# Fitting a nanobody to a DUF2922 protein

How do you grip a surface where greasy side chains lie among exposed backbone groups? Covering the former is favorable, but burying the latter costs energy unless new hydrogen bonds replace those made with water. This site on a DUF2922 domain-containing protein from Acidaminococcus poses that problem across helix, strand and loop.

Target sequence: MYNKNHNLDIMFKDGYKNSRTVRIPCPKETLTAEAVTAAAQEIINLGTLLTDKNYPLVSMTSAKVKLVTDILDK

Starting nanobody: QVQLQESGGGLVQAGDSLRLSCTTSGSISSIFTTGWFRQAPGEEREFGASILSNGRTNYADSVKGRFTISRDNAKNTVYLQMNSLKAEDTAVYYCAAVVREAGSIFNPEDYWGQGTQVTVSS

Predicted structure:
Amino acid sequence: MYNKNHNLDIMFKDGYKNSRTVRIPCPKETLTAEAVTAAAQEIINLGTLLTDKNYPLVSMTSAKVKLVTDILDK
Amino acid sequence: QVQLQESGGGLVQAGDSLRLSCTTSGSISSIFTTGWFRQAPGEEREFGASILSNGRTNYADSVKGRFTISRDNAKNTVYLQMNSLKAEDTAVYYCAAVVREAGSIFNPEDYWGQGTQVTVSS
Repeated sequence: MYNKNHNLDIMFKDGYKNSRTVRIPCPKETLTAEAVTAAAQEIINLGTLLTDKNYPLVSMTSAKVKLVTDILDK
Repeated sequence: QVQLQESGGGLVQAGDSLRLSCTTSGSISSIFTTGWFRQAPGEEREFGASILSNGRTNYADSVKGRFTISRDNAKNTVYLQMNSLKAEDTAVYYCAAVVREAGSIFNPEDYWGQGTQVTVSS
């Protein structure tokens, strides 16, 4: 399990020039490319998540685990 | 490779209904989604409706409740039933399909028809 300040950001594309990033906070520490790809396939196949133009997601273009720290909080 | 042919466009009056058809051919088993876009003169092409291979449908807010997308798998045809047409629905309507080779989510391909004109007079 990742630290509280880690997010998994999966960028998807719809079938017409738009994108949507799905953010999953606190992902597991042992997350693999295979596990992320399988999760993305399920999201796309279900068709319930859309871009803000209501077009369904058809592909994944990136998946990144990011550490988020507010530099002003010290 | 997928070919798409639209039909059913024409001139109608406001309040009328019209049904567009999109017949697909070629390697159609790999189609993930089929949908309708439209482009009014001087505007960008916009999403209208889509139907996924699992049957789920989605609509742009501007047409929700008035348009219905459906599919007849025996005829390889996707329909757009357009009810309560308004002058602002005047556009060229394009059928589009997204193809996923072997279900891959990395490099989908899109295919477009040539478009069919729908003109709604007031």

All structures and changes in binding here come from computation, not experiment. Numbering runs sequentially along each chain rather than by an antibody scheme. Each mutant is built from, and compared with, the best nanobody so far: the incumbent.

## 1. Arg56Ile/Arg100Leu

In CDR2, Arg56 hydrogen-bonds to the target's Leu46 backbone and lies against its Gly47 and Thr48. In CDR3, Arg100 hydrogen-bonds to target Asn45. Does making both hydrophobic gain or lose affinity?

Predicted affinity falls sharply, and no reliable bound structure emerges. Neither new side chain can hydrogen-bond, which may explain the loss.

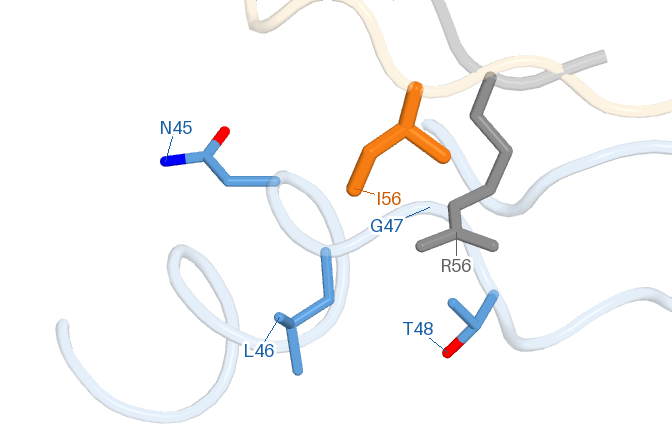
Arg56Ile beside target Leu46, Gly47 and Thr48, with the old side chain gray, the new one orange and target residues blue. The close-ups each come from a single predicted structure, whose polar contacts are dashed; the text counts only contacts that most of the models share.

## 2. Asn54Tyr/Arg56Lys/Val98Ile/Ile105Phe

Binder Asn54 and Arg56 bond to the target backbone at Asn45 and Leu46. In CDR3, Val98 touches target Val58, while Ile105 covers target Ala40, Gln41, Ile44 and Met60, pairing backbones with the last. Can you order this mutant without risking binding?

No, binding is expected to drop steeply. The model cannot place it with confidence, so crowding by larger side chains is only a guess.

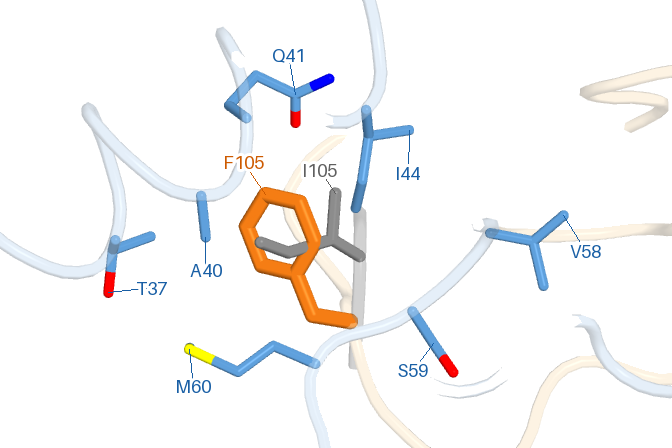
Ile105Phe near target Ala40, Gln41, Ile44 and Met60.

## 3. Arg56Val/Arg100Gln

How would exchanging the arginines that bond to target Leu46 and Asn45 for valine and glutamine change engagement?

Modelled engagement weakens greatly, leaving no dependable structure. Glutamine can hydrogen-bond, but both replacements may lack the necessary reach.

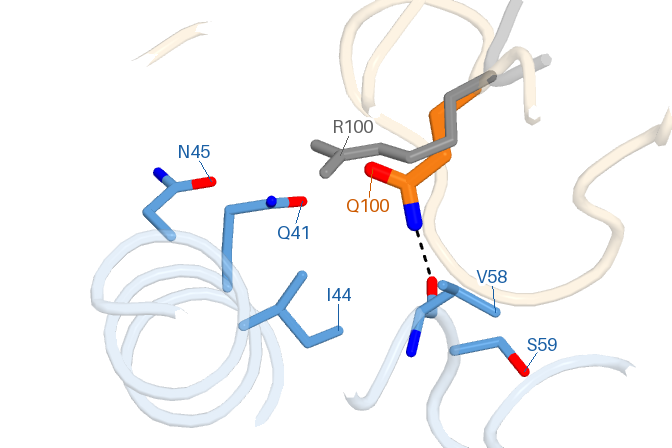
Arg100Gln near target Ile44, Asn45 and Val58.

## 4. Thr33Ser/Arg100Leu

Thr33 in CDR1 only grazes target Tyr55 and Val58, whereas Arg100 bonds to target Asn45. With Arg56 retained, does affinity rise or fall?

It is predicted to fall heavily, with the binding geometry unresolved. Losing Arg100's bond is the likelier cause, though Thr33Ser may contribute.

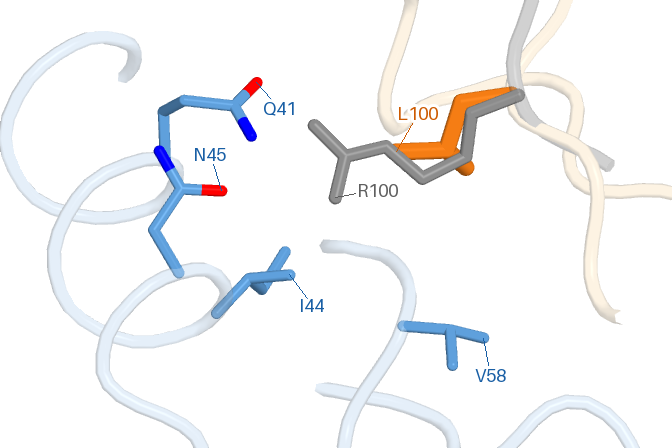
Arg100Leu near target Ile44, Asn45 and Val58.

## 5. Arg56Met/Val98Phe

Arg56 holds the target's Leu46 backbone, and Val98 meets target Val58. Are methionine and phenylalanine safe to order here?

No, computed binding is far poorer, and no convincing complex forms. Methionine keeps much of arginine's length without its hydrogen-bond donors, and phenylalanine may be too bulky.

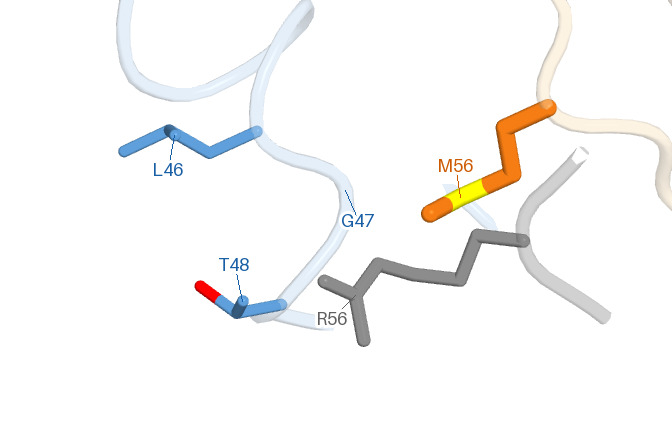
Arg56Met beside target Leu46, Gly47 and Thr48.

## 6. Gly35Ser/Asn58His

Gly35 in CDR1 has no lasting target contact, and Asn58 in CDR2 rests on target Leu50. What would these substitutions do to engagement?

They strengthen predicted engagement, and this mutant becomes the incumbent. His58 keeps target Leu50, reaches target Pro56 and bonds to the target's Gly47 backbone, while binder Leu52 also meets that glycine. Ser35 still lacks a steady partner, so histidine plausibly contributes more, although it is not tested alone.

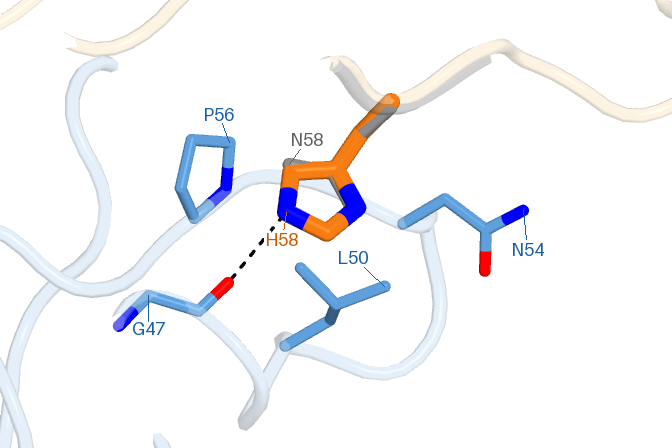
Asn58His beside target Gly47, Leu50 and Pro56.

## 7. Gly103Lys/Pro108Gly

In CDR3, Gly103's backbone bonds to target Gln41, and Pro108 leans on target Ser59. Does this mutant gain or lose affinity?

It loses a great deal of predicted affinity and has no trustworthy placement. Removing one glycine and introducing another may disturb the loop's shape.

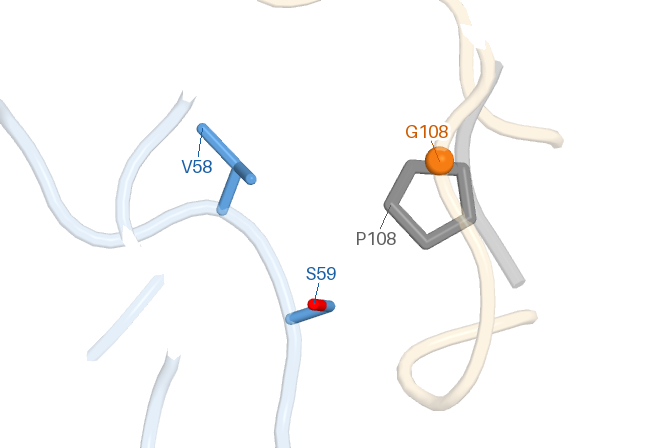
Pro108Gly beside target Val58 and Ser59.

## 8. Arg56Lys/Phe106Leu

Arg56 spans target Leu46 to Thr48, while Phe106 in CDR3 covers target Thr37 and Met60. Can you order these conservative substitutions without worry?

No, binding is predicted to drop. Lys56 retains only target Gly47, Leu106 merely brushes target Met60, and binder Leu52 loses target Gly47. Positive charge alone apparently cannot reproduce arginine's contacts, nor can leucine fill the ring's space.

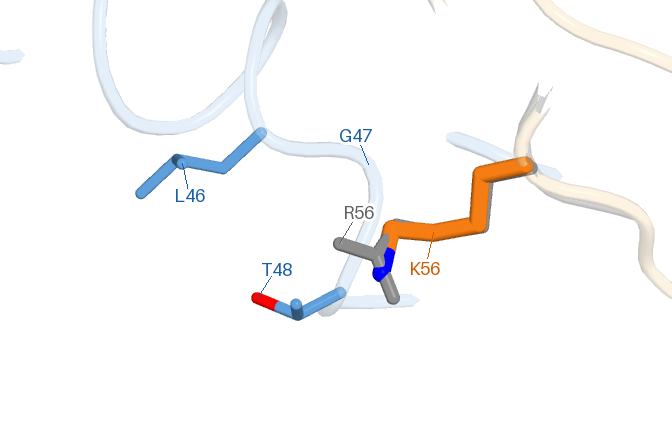
Arg56Lys beside target Leu46, Gly47 and Thr48.

## 9. Ser50Ala/Tyr59Phe/Arg100Gln/Phe106Pro

In CDR2, Ser50 touches target Pro56, and Tyr59's backbone bonds to target Asn54. Arg100 engages target Asn45, and Phe106 covers target Thr37 and Met60. How would engagement change?

It weakens severely in the prediction, without a credible complex. Proline may distort CDR3, but the blame cannot be apportioned.

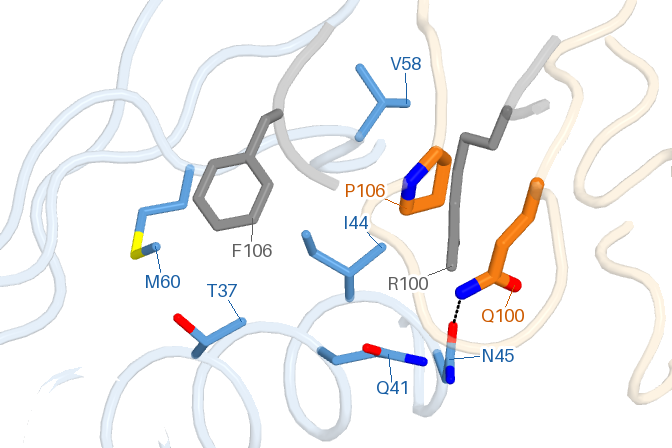
Arg100Gln/Phe106Pro near target Thr37, Asn45 and Met60.

## 10. Thr33Glu/Arg100Trp/Pro108His/Asp110Thr

Thr33 skims target Val58, Arg100 bonds to target Asn45, Pro108 touches target Ser59, and Asp110 in CDR3 has no consistent partner. Is affinity gained or lost?

Predicted affinity rises, and all four substitutions carry forward. Glu33 meets target Pro56. Trp100 lies on target Ile44 and bonds to the target's Val58 backbone. His108 bonds to the target's Ser59 and Asp14 backbone, also touching its Gly15 and Val58. Thr110 bonds to the target's Gly15 backbone and touches its Tyr16, which also gains a hydrogen bond from binder Ser35.

Together these additions seem to outweigh the loss of Arg100's bond and of some contacts from binder Phe32 and Phe47. Tryptophan offers both a broad nonpolar face and a hydrogen-bond donor, a combination leucine and glutamine lack.

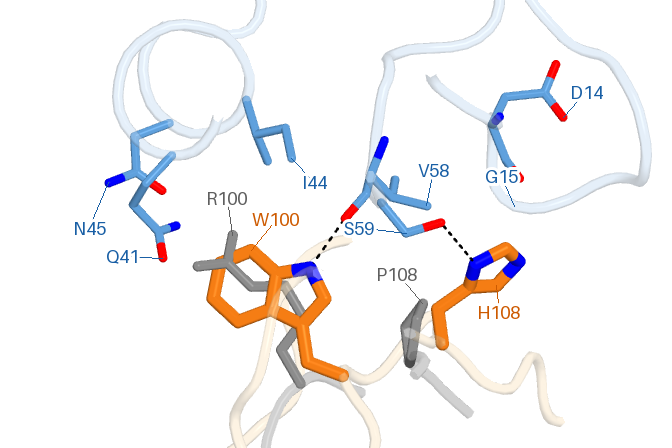
Arg100Trp/Pro108His near target Asp14, Ile44, Val58 and Ser59.

## 11. Asn54Arg/Asn107Asp

Binder Asn54 bonds to the target's Asn45 backbone, while Asn107 in CDR3 hardly reaches target Ser59. Can you order this pair without sacrificing binding?

Yes, binding is expected to improve, making this the incumbent. Arg54 rests against target Asn45 without the hydrogen bond, Asp107 stays peripheral, and Trp100 adds packing against target Val58. These contacts do not clearly explain the gain.

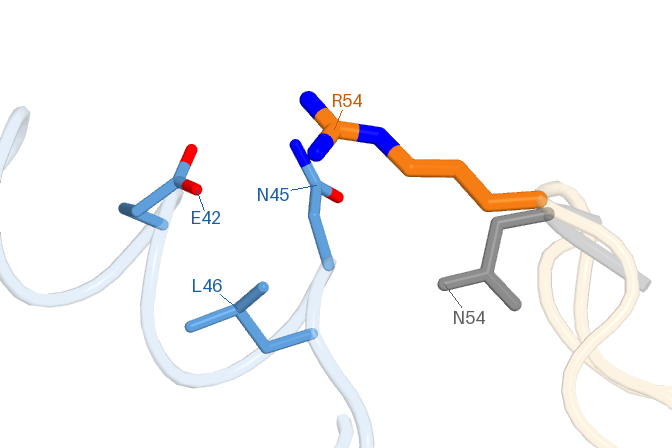
Asn54Arg beside target Glu42, Asn45 and Leu46.

## 12. Arg54Asn/Arg56Val/His58Asn/Trp100Thr

Arg54 touches target Asn45, while Arg56, His58 and Trp100 bond to the target backbone at Leu46, Gly47 and Val58. How would smaller residues affect engagement?

Computed engagement weakens. Binder Asn54 recovers its backbone bond, but the other three lose theirs, along with much packing. The shorter side chains probably cannot span the gap.

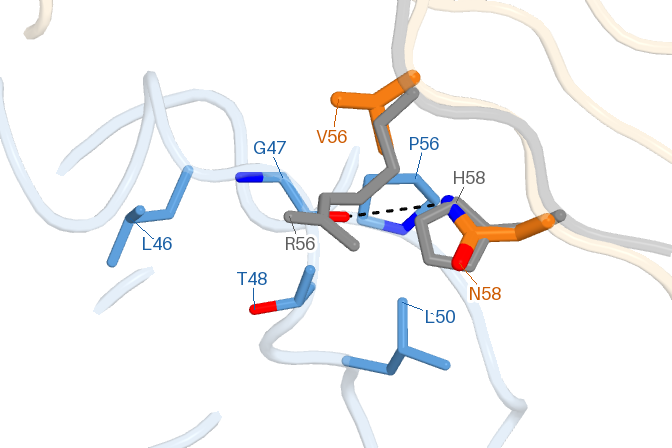
Arg56Val/His58Asn near target Leu46, Gly47 and Leu50.

## 13. Phe32Tyr/Leu52Ala/Ile105Val/Asp107Ser

Phe32 in CDR1 covers target Ile44 and Val58, and Leu52 covers target Gly47 and Pro56. Ile105 lies along the target helix, and Asp107 grazes target Ser59. Does affinity go up or down?

Predicted affinity goes far down. Tyr32 adds a bond to the target's Ile44 backbone, but Ala52 loses steady contact, and Val105 gives up target Thr37 and Ile44 while packing against Met60. Ser107 remains marginal. Lost hydrophobic coverage may outweigh the new bond.

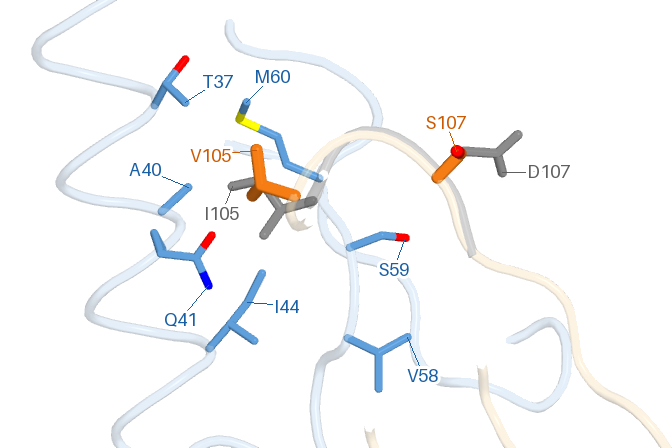
Ile105Val/Asp107Ser near target Thr37, Ile44, Ser59 and Met60.

## 14. Glu33Tyr/Arg56Pro/Phe106Leu/His108Phe

Glu33 touches target Pro56, and Phe106 covers target Thr37 and Met60. Arg56 bonds to target Leu46, and His108 to target Asp14 and Ser59. Is this a safe order?

No, modelled binding deteriorates greatly, and the complex is uncertain. Proline and phenylalanine cannot supply those side-chain hydrogen bonds, which is probably part of the cost.

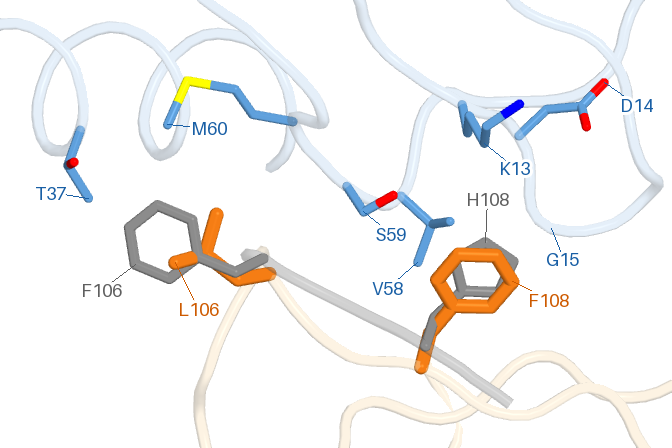
Phe106Leu/His108Phe near target Asp14, Thr37, Ser59 and Met60.

## 15. Ser35Lys/Arg54His/Ile105Val/Phe106Thr

Ser35 bonds to target Tyr16, Arg54 touches target Asn45, and Ile105 and Phe106 together engage the target's helix and Met60. What happens to engagement?

It is predicted to weaken drastically, with no settled arrangement. Lysine may crowd target Tyr16, while valine and threonine offer less nonpolar surface.

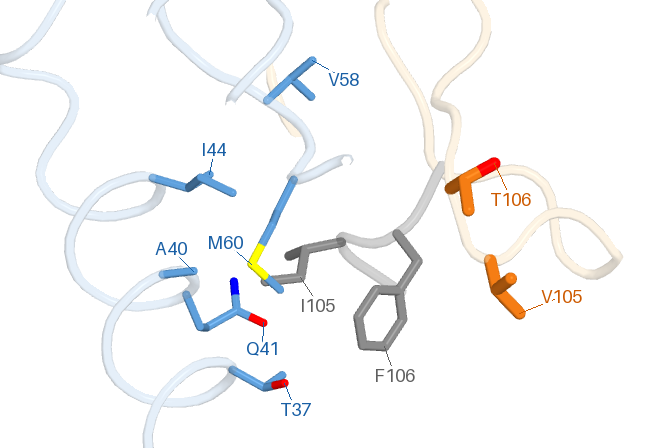
Ile105Val/Phe106Thr, overlaid on the incumbent's pose, near target Thr37, Ile44 and Met60.

## 16. Phe32Ile/His108Trp

Phe32 bridges target Ile44 and Val58. His108 bonds to target Asp14 and Ser59 and rests against the target's Lys13, Val58 and Ser59. Does this mutant gain or lose affinity?

Computed affinity falls a long way. Ile32 loses target Ile44, and Trp108 keeps the packing without the hydrogen bonds. Bonds from binder Ser35 and Ile105 also disappear, suggesting a wider shift in fit.

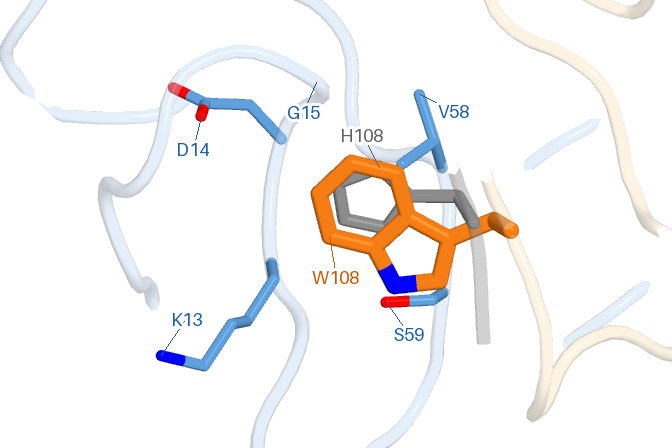
His108Trp near target Lys13, Asp14, Val58 and Ser59.

## What this target wants

The best design is mutant 11, predicted to bind far better than the start. It carries Thr33Glu/Gly35Ser/Asn54Arg/Asn58His/Arg100Trp/Asn107Asp/Pro108His/Asp110Thr.

Final sequence: QVQLQESGGGLVQAGDSLRLSCTTSGSISSIFETSWFRQAPGEEREFGASILSRGRTHYADSVKGRFTISRDNAKNTVYLQMNSLKAEDTAVYYCAAVVWEAGSIFDHETYWGQGTQVTVSS

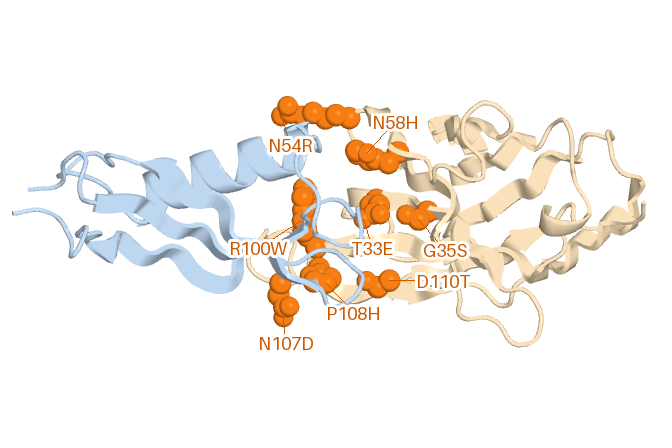
The final complex, with the target pale blue, the binder pale orange and side chains that differ from the start as orange spheres.

The predictions favor side chains that pack while hydrogen-bonding to target backbone: binder Arg56, His58, Trp100, His108 and Thr110, reaching target Leu46, Gly47, Val58, Asp14 and Gly15 respectively. They also favor substantial hydrophobic residues at binder positions 32, 52, 105 and 106, and a small polar Ser35 joining framework Phe37 and Trp112 around target Tyr16.

They disfavor replacing Arg56, shrinking those hydrophobic residues, or exchanging His108 for a larger ring. Because every mutant combines substitutions, these preferences for individual positions remain inferences.